User: The target is the cyanophage baseplate Pam3 plug gp18 domain-containing protein from Pseudomonadota.

Target sequence: MLIVPLQAIPNQTVTVTLNGQVCQIDVYQTIGGLFVDLYVSNTLIIGGVIAETNNRIVRSAYLGFQGDLAFIDDQSGDEDPYYTGLGTRWNLAYLTPDELAA

Starting nanobody: EVQLLESGGGEVQPGGSLRLSCAASGFTFSNFYMSWYRQAPGKQREWVSYIDKDGNTNYAESVKGRFTISRDNAKNTLYLQMSSLRAEDTAVYYCAKEFKINLGRGGILITDVWGQGTLVTVKP

Modelled complex:
Amino acid sequence: MLIVPLQAIPNQTVTVTLNGQVCQIDVYQTIGGLFVDLYVSNTLIIGGVIAETNNRIVRSAYLGFQGDLAFIDDQSGDEDPYYTGLGTRWNLAYLTPDELAA
Amino acid sequence: EVQLLESGGGEVQPGGSLRLSCAASGFTFSNFYMSWYRQAPGKQREWVSYIDKDGNTNYAESVKGRFTISRDNAKNTLYLQMSSLRAEDTAVYYCAKEFKINLGRGGILITDVWGQGTLVTVKP
Repeated sequence: MLIVPLQAIPNQTVTVTLNGQVCQIDVYQTIGGLFVDLYVSNTLIIGGVIAETNNRIVRSAYLGFQGDLAFIDDQSGDEDPYYTGLGTRWNLAYLTPDELAA
Repeated sequence: EVQLLESGGGEVQPGGSLRLSCAASGFTFSNFYMSWYRQAPGKQREWVSYIDKDGNTNYAESVKGRFTISRDNAKNTLYLQMSSLRAEDTAVYYCAKEFKINLGRGGILITDVWGQGTLVTVKP
């Protein structure tokens, strides 16, 4: 499991290499929740995904993303992320294909 | 900050008993899966037991019937009651905080934080 570093700000874009994939991850807060867009090599894989703690973001390998992303709540374990706690209470985790198959 | 501190390790004779404790802080203890792992000298770290947030337990086959995992959510403490100890139980025992990532009808456990470990030595 690898943690994607995020800052506690309402809108951000992070570029990170995950399992050899050059990723752009947009993380943005709305009234309706925290949302994620994922690009791999400048191609949109999935967008407008509401972040729900412990739930996989991409879910489908045929979308062209190896592994998956999920938010984790280090405090209560079951509250969905809010931007003020990004990088401390809520962390974006990358799970490898091997971890998902285990 | 999340902290896990194991205690209760020591030396014991074969057939003896020990109770390990893990004091947890910095998170809502009652909402997390908690586990014990162990690492014998020269071996890989291996899973021993887990307890879920509802108190349901599971054990490695090598310890089933001899070890009992429990939790006291009011004290933020995880326990491992070990009995009928054998020389092969000699190891450093680690407390672990687990995340459960949903995979539809089930999930996987991913260790978030490890304790420092407590040594258990079963004399020959």

Reply: All structures and outcomes discussed here are computed predictions, plausible but untested by experiment.

User: With each chain numbered sequentially, what does isoleucine in place of the binder's Phe27 do?

Reply: Phe27, in CDR1, rests against target Gln75. Predicted binding is essentially unchanged, so the starting design remains the current lead. Isoleucine finds no lasting partner, suggesting that the ring's contact is dispensable here.

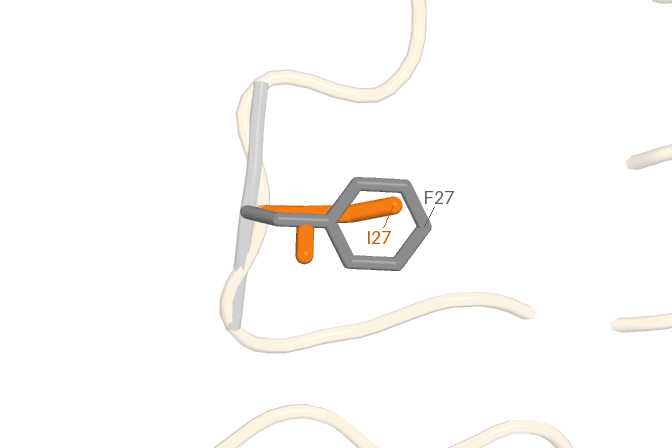
Isoleucine (orange) in place of Phe27 (gray), with no target residue (otherwise blue) near enough to draw. Throughout, dashed lines are the polar contacts of just the one model drawn; only those that persist from model to model count as bonds in the text.

User: What about histidine in place of Thr28?

Reply: This CDR1 threonine hydrogen-bonds to the backbone of target Gln75. Computed binding holds level, and the mutation is left behind. Histidine keeps the bond between backbones and leans on target Gln75 and Ser76, apparently an even trade.

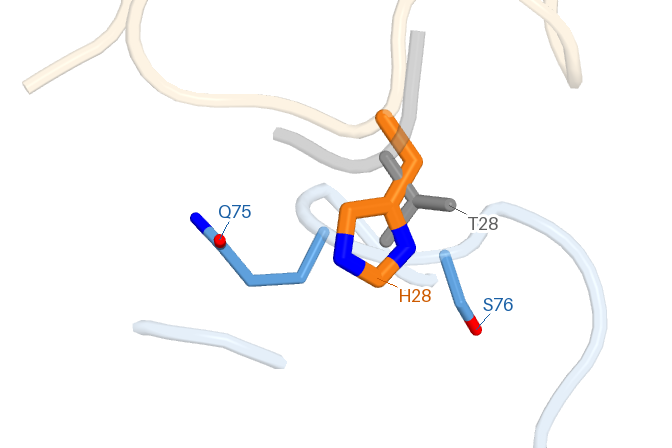
Histidine in place of Thr28, with target Gln75 and Ser76.

User: And aspartate in place of Leu103?

Reply: Leu103, in CDR3, only grazes target Arg56 and Leu100. The mutation is predicted to improve binding, and this variant becomes the current lead. Aspartate has no stable contact, but binder Phe99 now meets target Met1, and binder Ile101 meets target Arg56, while some CDR1 contacts lapse. A negative charge may suit the nearby arginine.

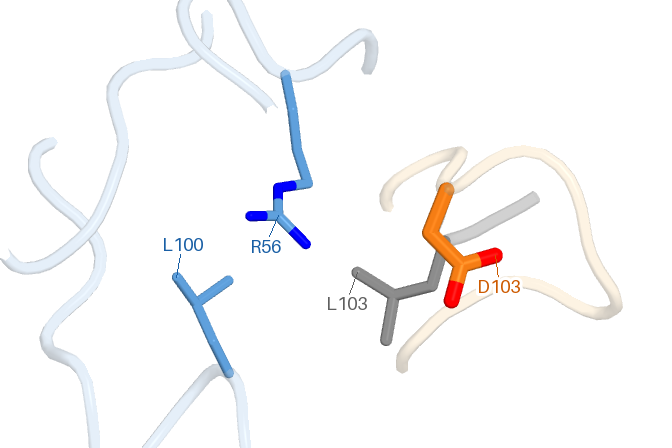
Aspartate in place of Leu103, with target Arg56 and Leu100.

User: What happens with leucine in place of both Phe32 and Ile108?

Reply: Phe32 in CDR1 lies against target Asp74, and Ile108 in CDR3 against target Leu100. Computed binding goes down sharply, so neither mutation is kept. The binder can no longer be placed reliably, and this variant alone cannot apportion the loss.

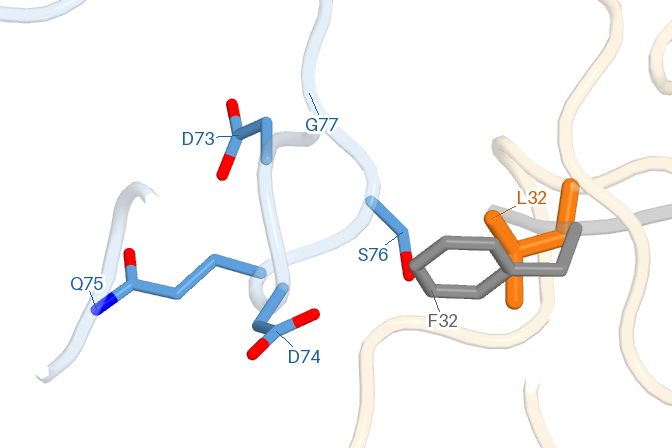
Leucine in place of Phe32, with the target stretch from Asp73 to Gly77.

User: How about tyrosine in place of Phe32?

Reply: The phenylalanine ring contacts target Asp74. Predicted binding is reduced, and phenylalanine stays. Tyrosine hydrogen-bonds to the backbone of Asp74, but binder Lys97 loses its salt bridge to that residue. Accommodating the hydroxyl may cost more than the new bond returns.

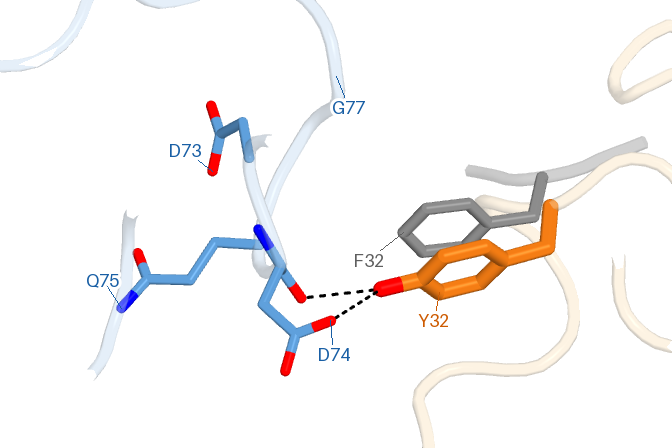
Tyrosine in place of Phe32, with target Asp73, Asp74, Gln75 and Gly77.

User: And leucine in place of Phe32 on its own?

Reply: This again replaces the ring beside target Asp74. It is predicted to impair binding and is dropped. No dependable binding arrangement emerges, perhaps because a branched side chain cannot stand in for a flat ring. The double mutation fares worse still, so binder Leu108 probably adds to that loss.

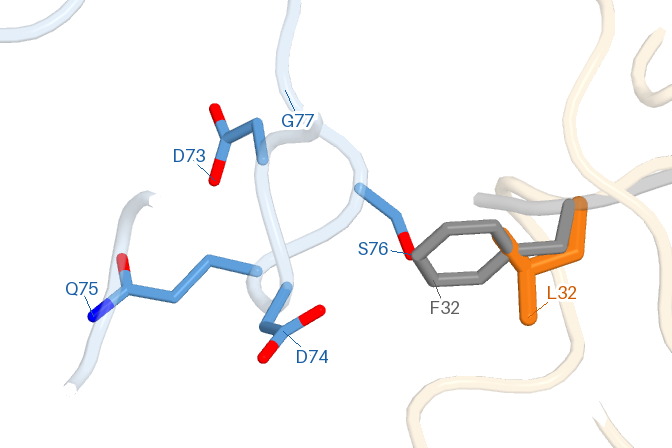
Leucine in place of Phe32, with target Asp73 through Gly77.

User: What does lysine in place of Asn102 do?

Reply: Asn102, in CDR3, makes a backbone hydrogen bond with target Asn54 and also bonds to target Asn55. Predicted binding is about the same, so the current lead stands. Lysine loses the Asn55 bond but keeps the backbone one, which may matter more.

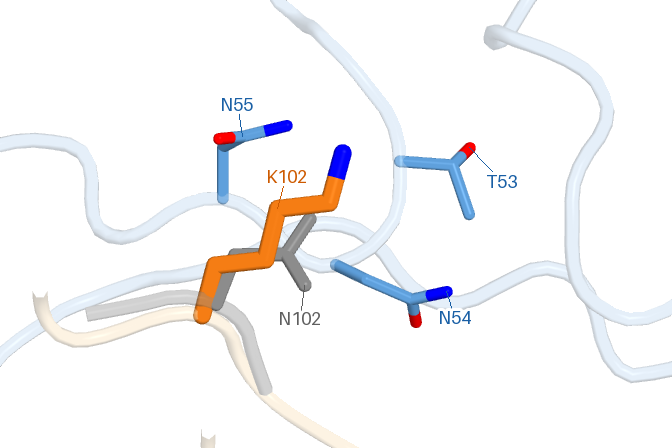
Lysine in place of Asn102, with target Thr53, Asn54 and Asn55.

User: And histidine in place of Asn102?

Reply: The same bonds to target Asn54 and Asn55 are at stake. Computed binding hardly moves, and asparagine is retained. Histidine touches both residues and preserves the backbone bond, again suggesting that the side chain is secondary.

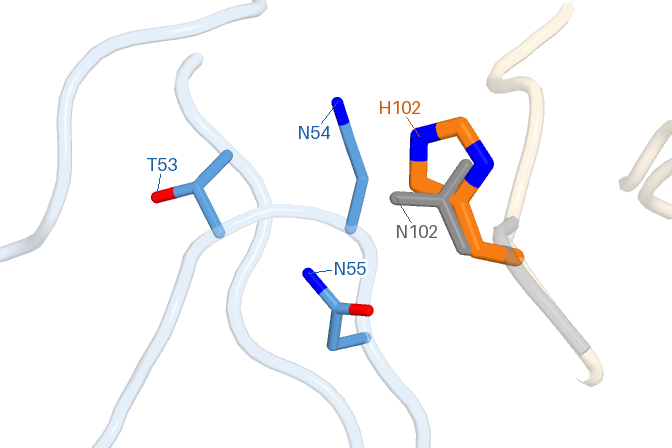
Histidine in place of Asn102, with target Thr53, Asn54 and Asn55.

User: What about valine in place of Thr111?

Reply: This CDR3 threonine has no persistent target contact. Computed binding goes up, and valine joins the current lead. It only brushes target Met1, while binder Thr28 and Asn31 regain hydrogen bonds to the backbone of target Gln75 and Ser76. Exchanging a hydroxyl for a methyl may help indirectly, by settling the loop.

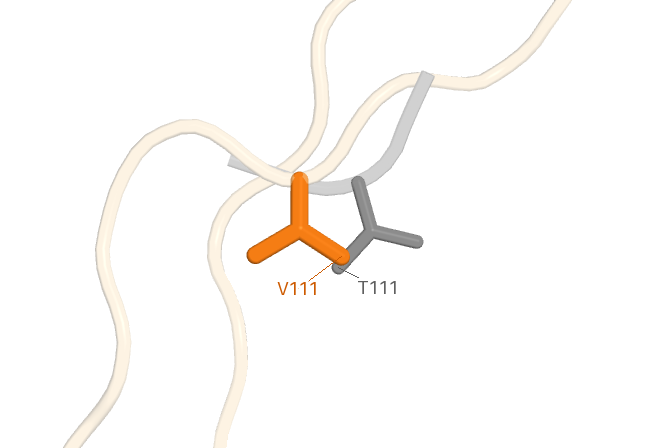
Valine in place of Thr111, with no target residue near enough to draw.

User: How does glutamine in place of Phe99 fare?

Reply: Phe99, in CDR3, lies across target Ile72, Asp73 and Asp74. Predicted binding is effectively unchanged, and phenylalanine remains. Glutamine still touches Ile72 and hydrogen-bonds to the backbone of Asp73, which may make up for the missing ring.

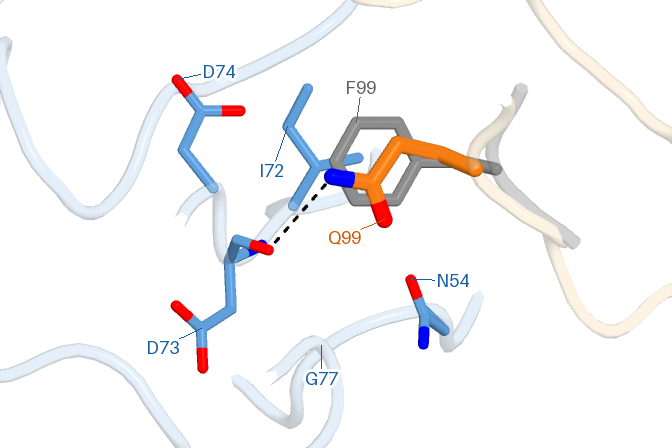
Glutamine in place of Phe99, with target Ile72, Asp73 and Asp74.

User: What about glycine in place of Phe27 together with aspartate in place of Asn31?

Reply: In CDR1, Phe27 now just skims target Asp74 and Gln75, and Asn31 bonds to the backbone of target Ser76. Predicted binding is greatly reduced, so the pair is discarded. The binder's placement becomes uncertain. Glycine could loosen the loop, and aspartate could be repelled by this acidic part of the target, but the effects cannot be separated.

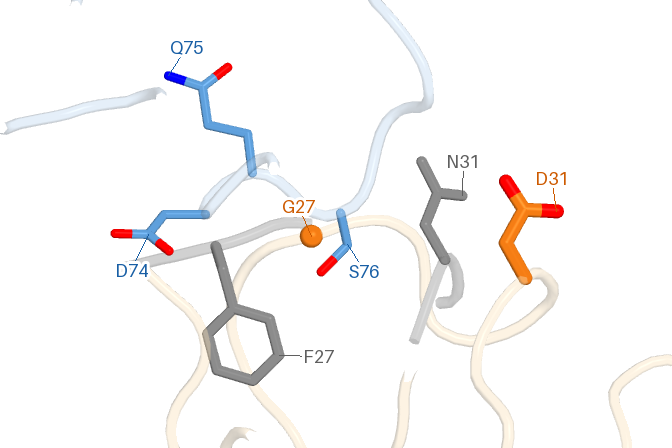
Glycine in place of Phe27 and aspartate in place of Asn31, with target Asp74, Gln75 and Ser76.

User: And proline in place of Ile101?

Reply: Ile101, in CDR3, sits against target Asn54, Arg56 and Leu95. Computed binding goes up markedly, making this variant the current lead. Proline has only faint contact with Asn54 and Arg56, while binder Phe27 and Thr28 shift onto target Asp74. Because proline restricts the backbone, the gain plausibly comes from holding CDR3 in a favorable shape.

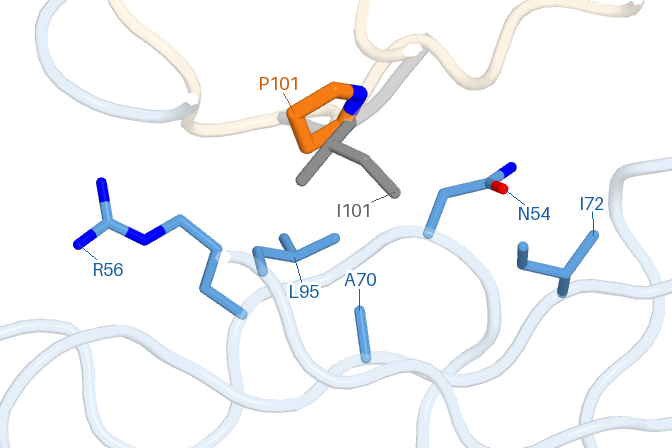
Proline in place of Ile101, with target Asn54, Arg56, Ala70, Ile72 and Leu95.

User: What does asparagine in place of Ile110 do?

Reply: This CDR3 isoleucine nestles among target Met1, Leu95 and Glu99. The mutation is predicted to impair binding severely and is not kept. No trustworthy complex results, probably because a polar amide is a poor partner for methionine and leucine.

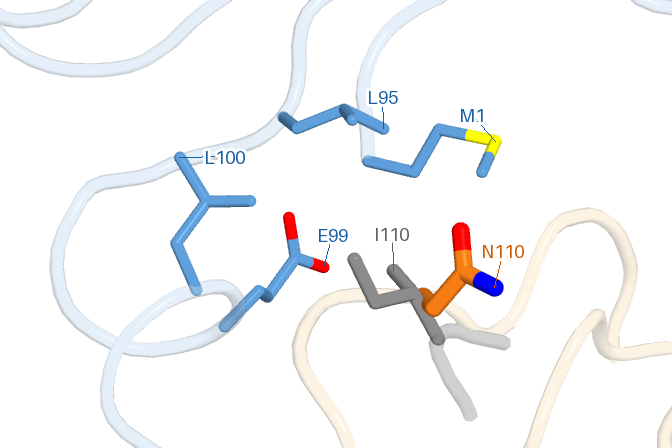
Asparagine in place of Ile110, overlaid on the earlier pose, with target Met1, Leu95, Glu99 and Leu100.

User: And serine in place of the binder's Asn56?

Reply: That CDR2 residue makes no consistent contact with the target. Computed binding stays level, leaving the current lead as it is. Serine makes none either, so the position seems to lie outside the interface.

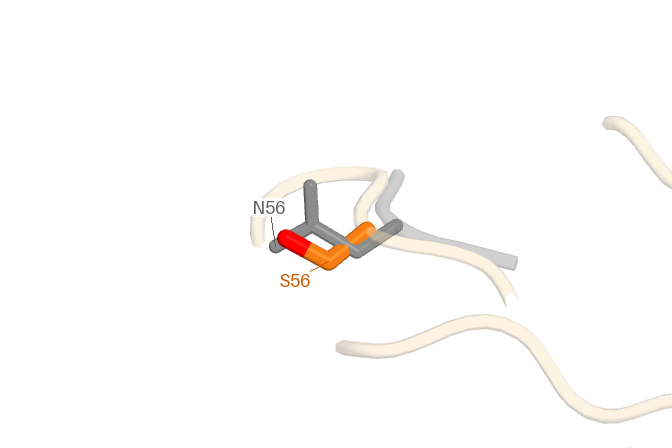
Serine in place of Asn56, with no target residue near enough to draw.

User: How about aspartate in place of Gly104 with phenylalanine in place of Gly107?

Reply: Both are in CDR3, where Gly104 lightly touches target Arg56 and Gly107 has no regular partner. Predicted binding is improved, and both mutations enter the current lead. Asp104 forms a salt bridge with target Arg59, whereas Phe107 gains no lasting contact. The charge pair is the likelier cause, though no variant isolates it.

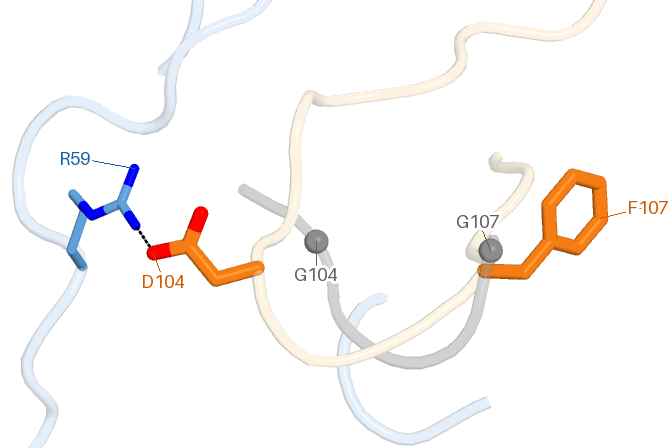
Aspartate in place of Gly104 and phenylalanine in place of Gly107, with target Arg59.

User: What happens with tryptophan in place of Phe32?

Reply: Phe32 still rests on target Asp74. Computed binding goes down, and the variant is set aside. Tryptophan spreads over target Ile72, Asp73, Asp74 and Gly77 and bonds to the backbone of target Gln75, but binder Phe27 and Thr28 lose their hold on Asp74. The larger ring seems to win contacts by displacing its neighbors.

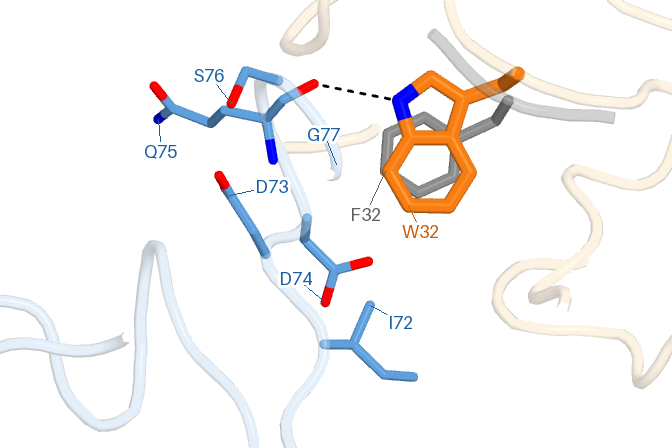
Tryptophan in place of Phe32, with target Ile72 through Gly77.

User: And glutamine in place of Asn31?

Reply: Asn31 hydrogen-bonds to the backbone of target Gln75 and Ser76 and lies against the serine. Predicted binding is much reduced, so asparagine stays. Glutamine holds none of these contacts, probably because its extra methylene carries the amide out of position.

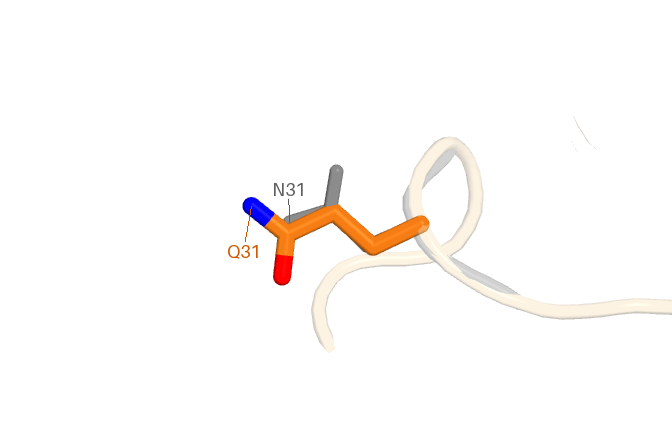
Glutamine in place of Asn31, with no target residue near enough to draw.

User: What about tyrosine in place of both Phe32 and Asp112?

Reply: Phe32 contacts target Asp74, while Asp112 in CDR3 touches target Met1 and sits near the like charge of Asp74. Together the mutations are predicted to impair binding greatly, and neither is adopted. Tyr112 contacts target Met1, Ile3 and Ile72 and hydrogen-bonds to Asp74. Tyr32 bonds to the backbone of target Asp73 and touches target Gly77. These contacts do not explain the loss, although Tyr32 alone is unfavorable in an earlier lead and may contribute.

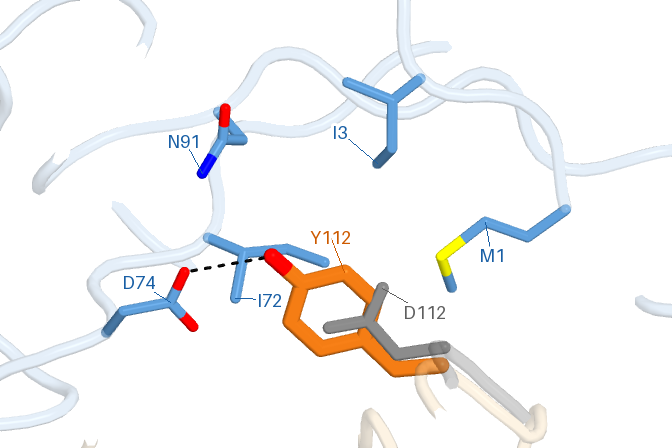
Tyrosine in place of Asp112, with target Met1, Ile3, Ile72 and Asp74.

User: And lysine in place of Phe27 with histidine in place of Asn102?

Reply: Phe27 leans on target Asp74, and Asn102 bonds to target Asn54 and Asn55. Computed binding goes down steeply, and the current lead stands. The binder has no reliable position. Since His102 alone is tolerated in an earlier lead, suspicion falls on Lys27, but that mutation is not isolated.

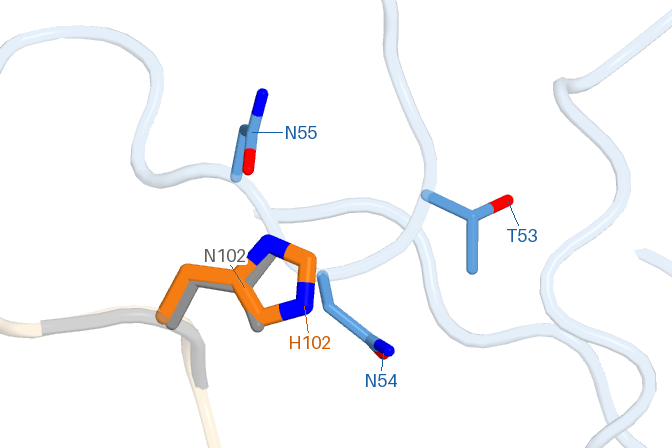
Histidine in place of Asn102, with target Thr53, Asn54 and Asn55.

User: Which design comes out best overall?

Reply: It is the variant carrying Pro101, Asp103, Asp104, Phe107 and Val111, all in CDR3. Its predicted binding is greatly improved over the start, and its interface is modelled with confidence.

Final sequence: EVQLLESGGGEVQPGGSLRLSCAASGFTFSNFYMSWYRQAPGKQREWVSYIDKDGNTNYAESVKGRFTISRDNAKNTLYLQMSSLRAEDTAVYYCAKEFKPNDDRGFILIVDVWGQGTLVTVKP

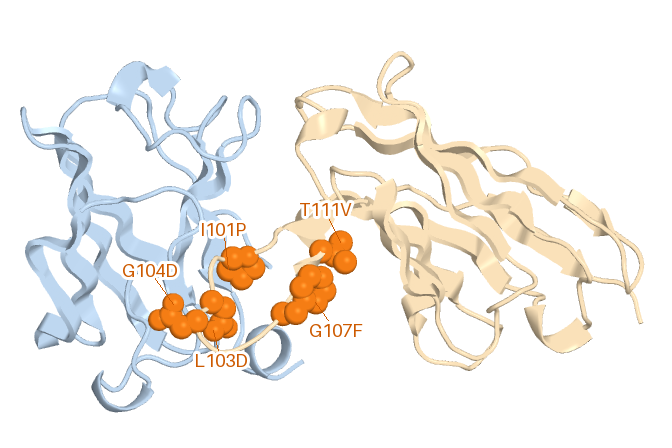
The whole final complex, with the target pale blue, the binder pale orange and side chains that differ from the start as orange spheres.

User: What does this target want from a binder?

Reply: At the target loop from Asp74 to Ser76, the predictions favor a precise fit. Binder Thr28 and Asn31 bond to its backbone, Lys97 pairs with target Asp74, and binder Phe27 and Phe32 rest against that aspartate. Position 31 prefers the short amide of asparagine, and position 32 prefers phenylalanine to leucine, tyrosine or tryptophan. Position 27 accepts isoleucine in the starting design, while glycine and lysine appear only in unfavorable pairs.

Around target Met1 and Leu95, the predictions favor a hydrophobic side chain at binder position 110. Binder Phe99 also covers this patch in the final design, though glutamine is tolerated in an earlier lead. Binder position 102 holds target Asn54 through its backbone and accepts several side chains. Proline at 101 and valine at 111 are favored, probably for loop shape. Acidic residues suit the target's arginines: in the final model, binder Asp103 pairs with target Arg56, and binder Asp104 with target Arg59.

The predictions argue against lengthening Asn31, resizing Phe32 or putting a polar amide at position 110 of the binder, and against adding bulky rings merely to gain contacts.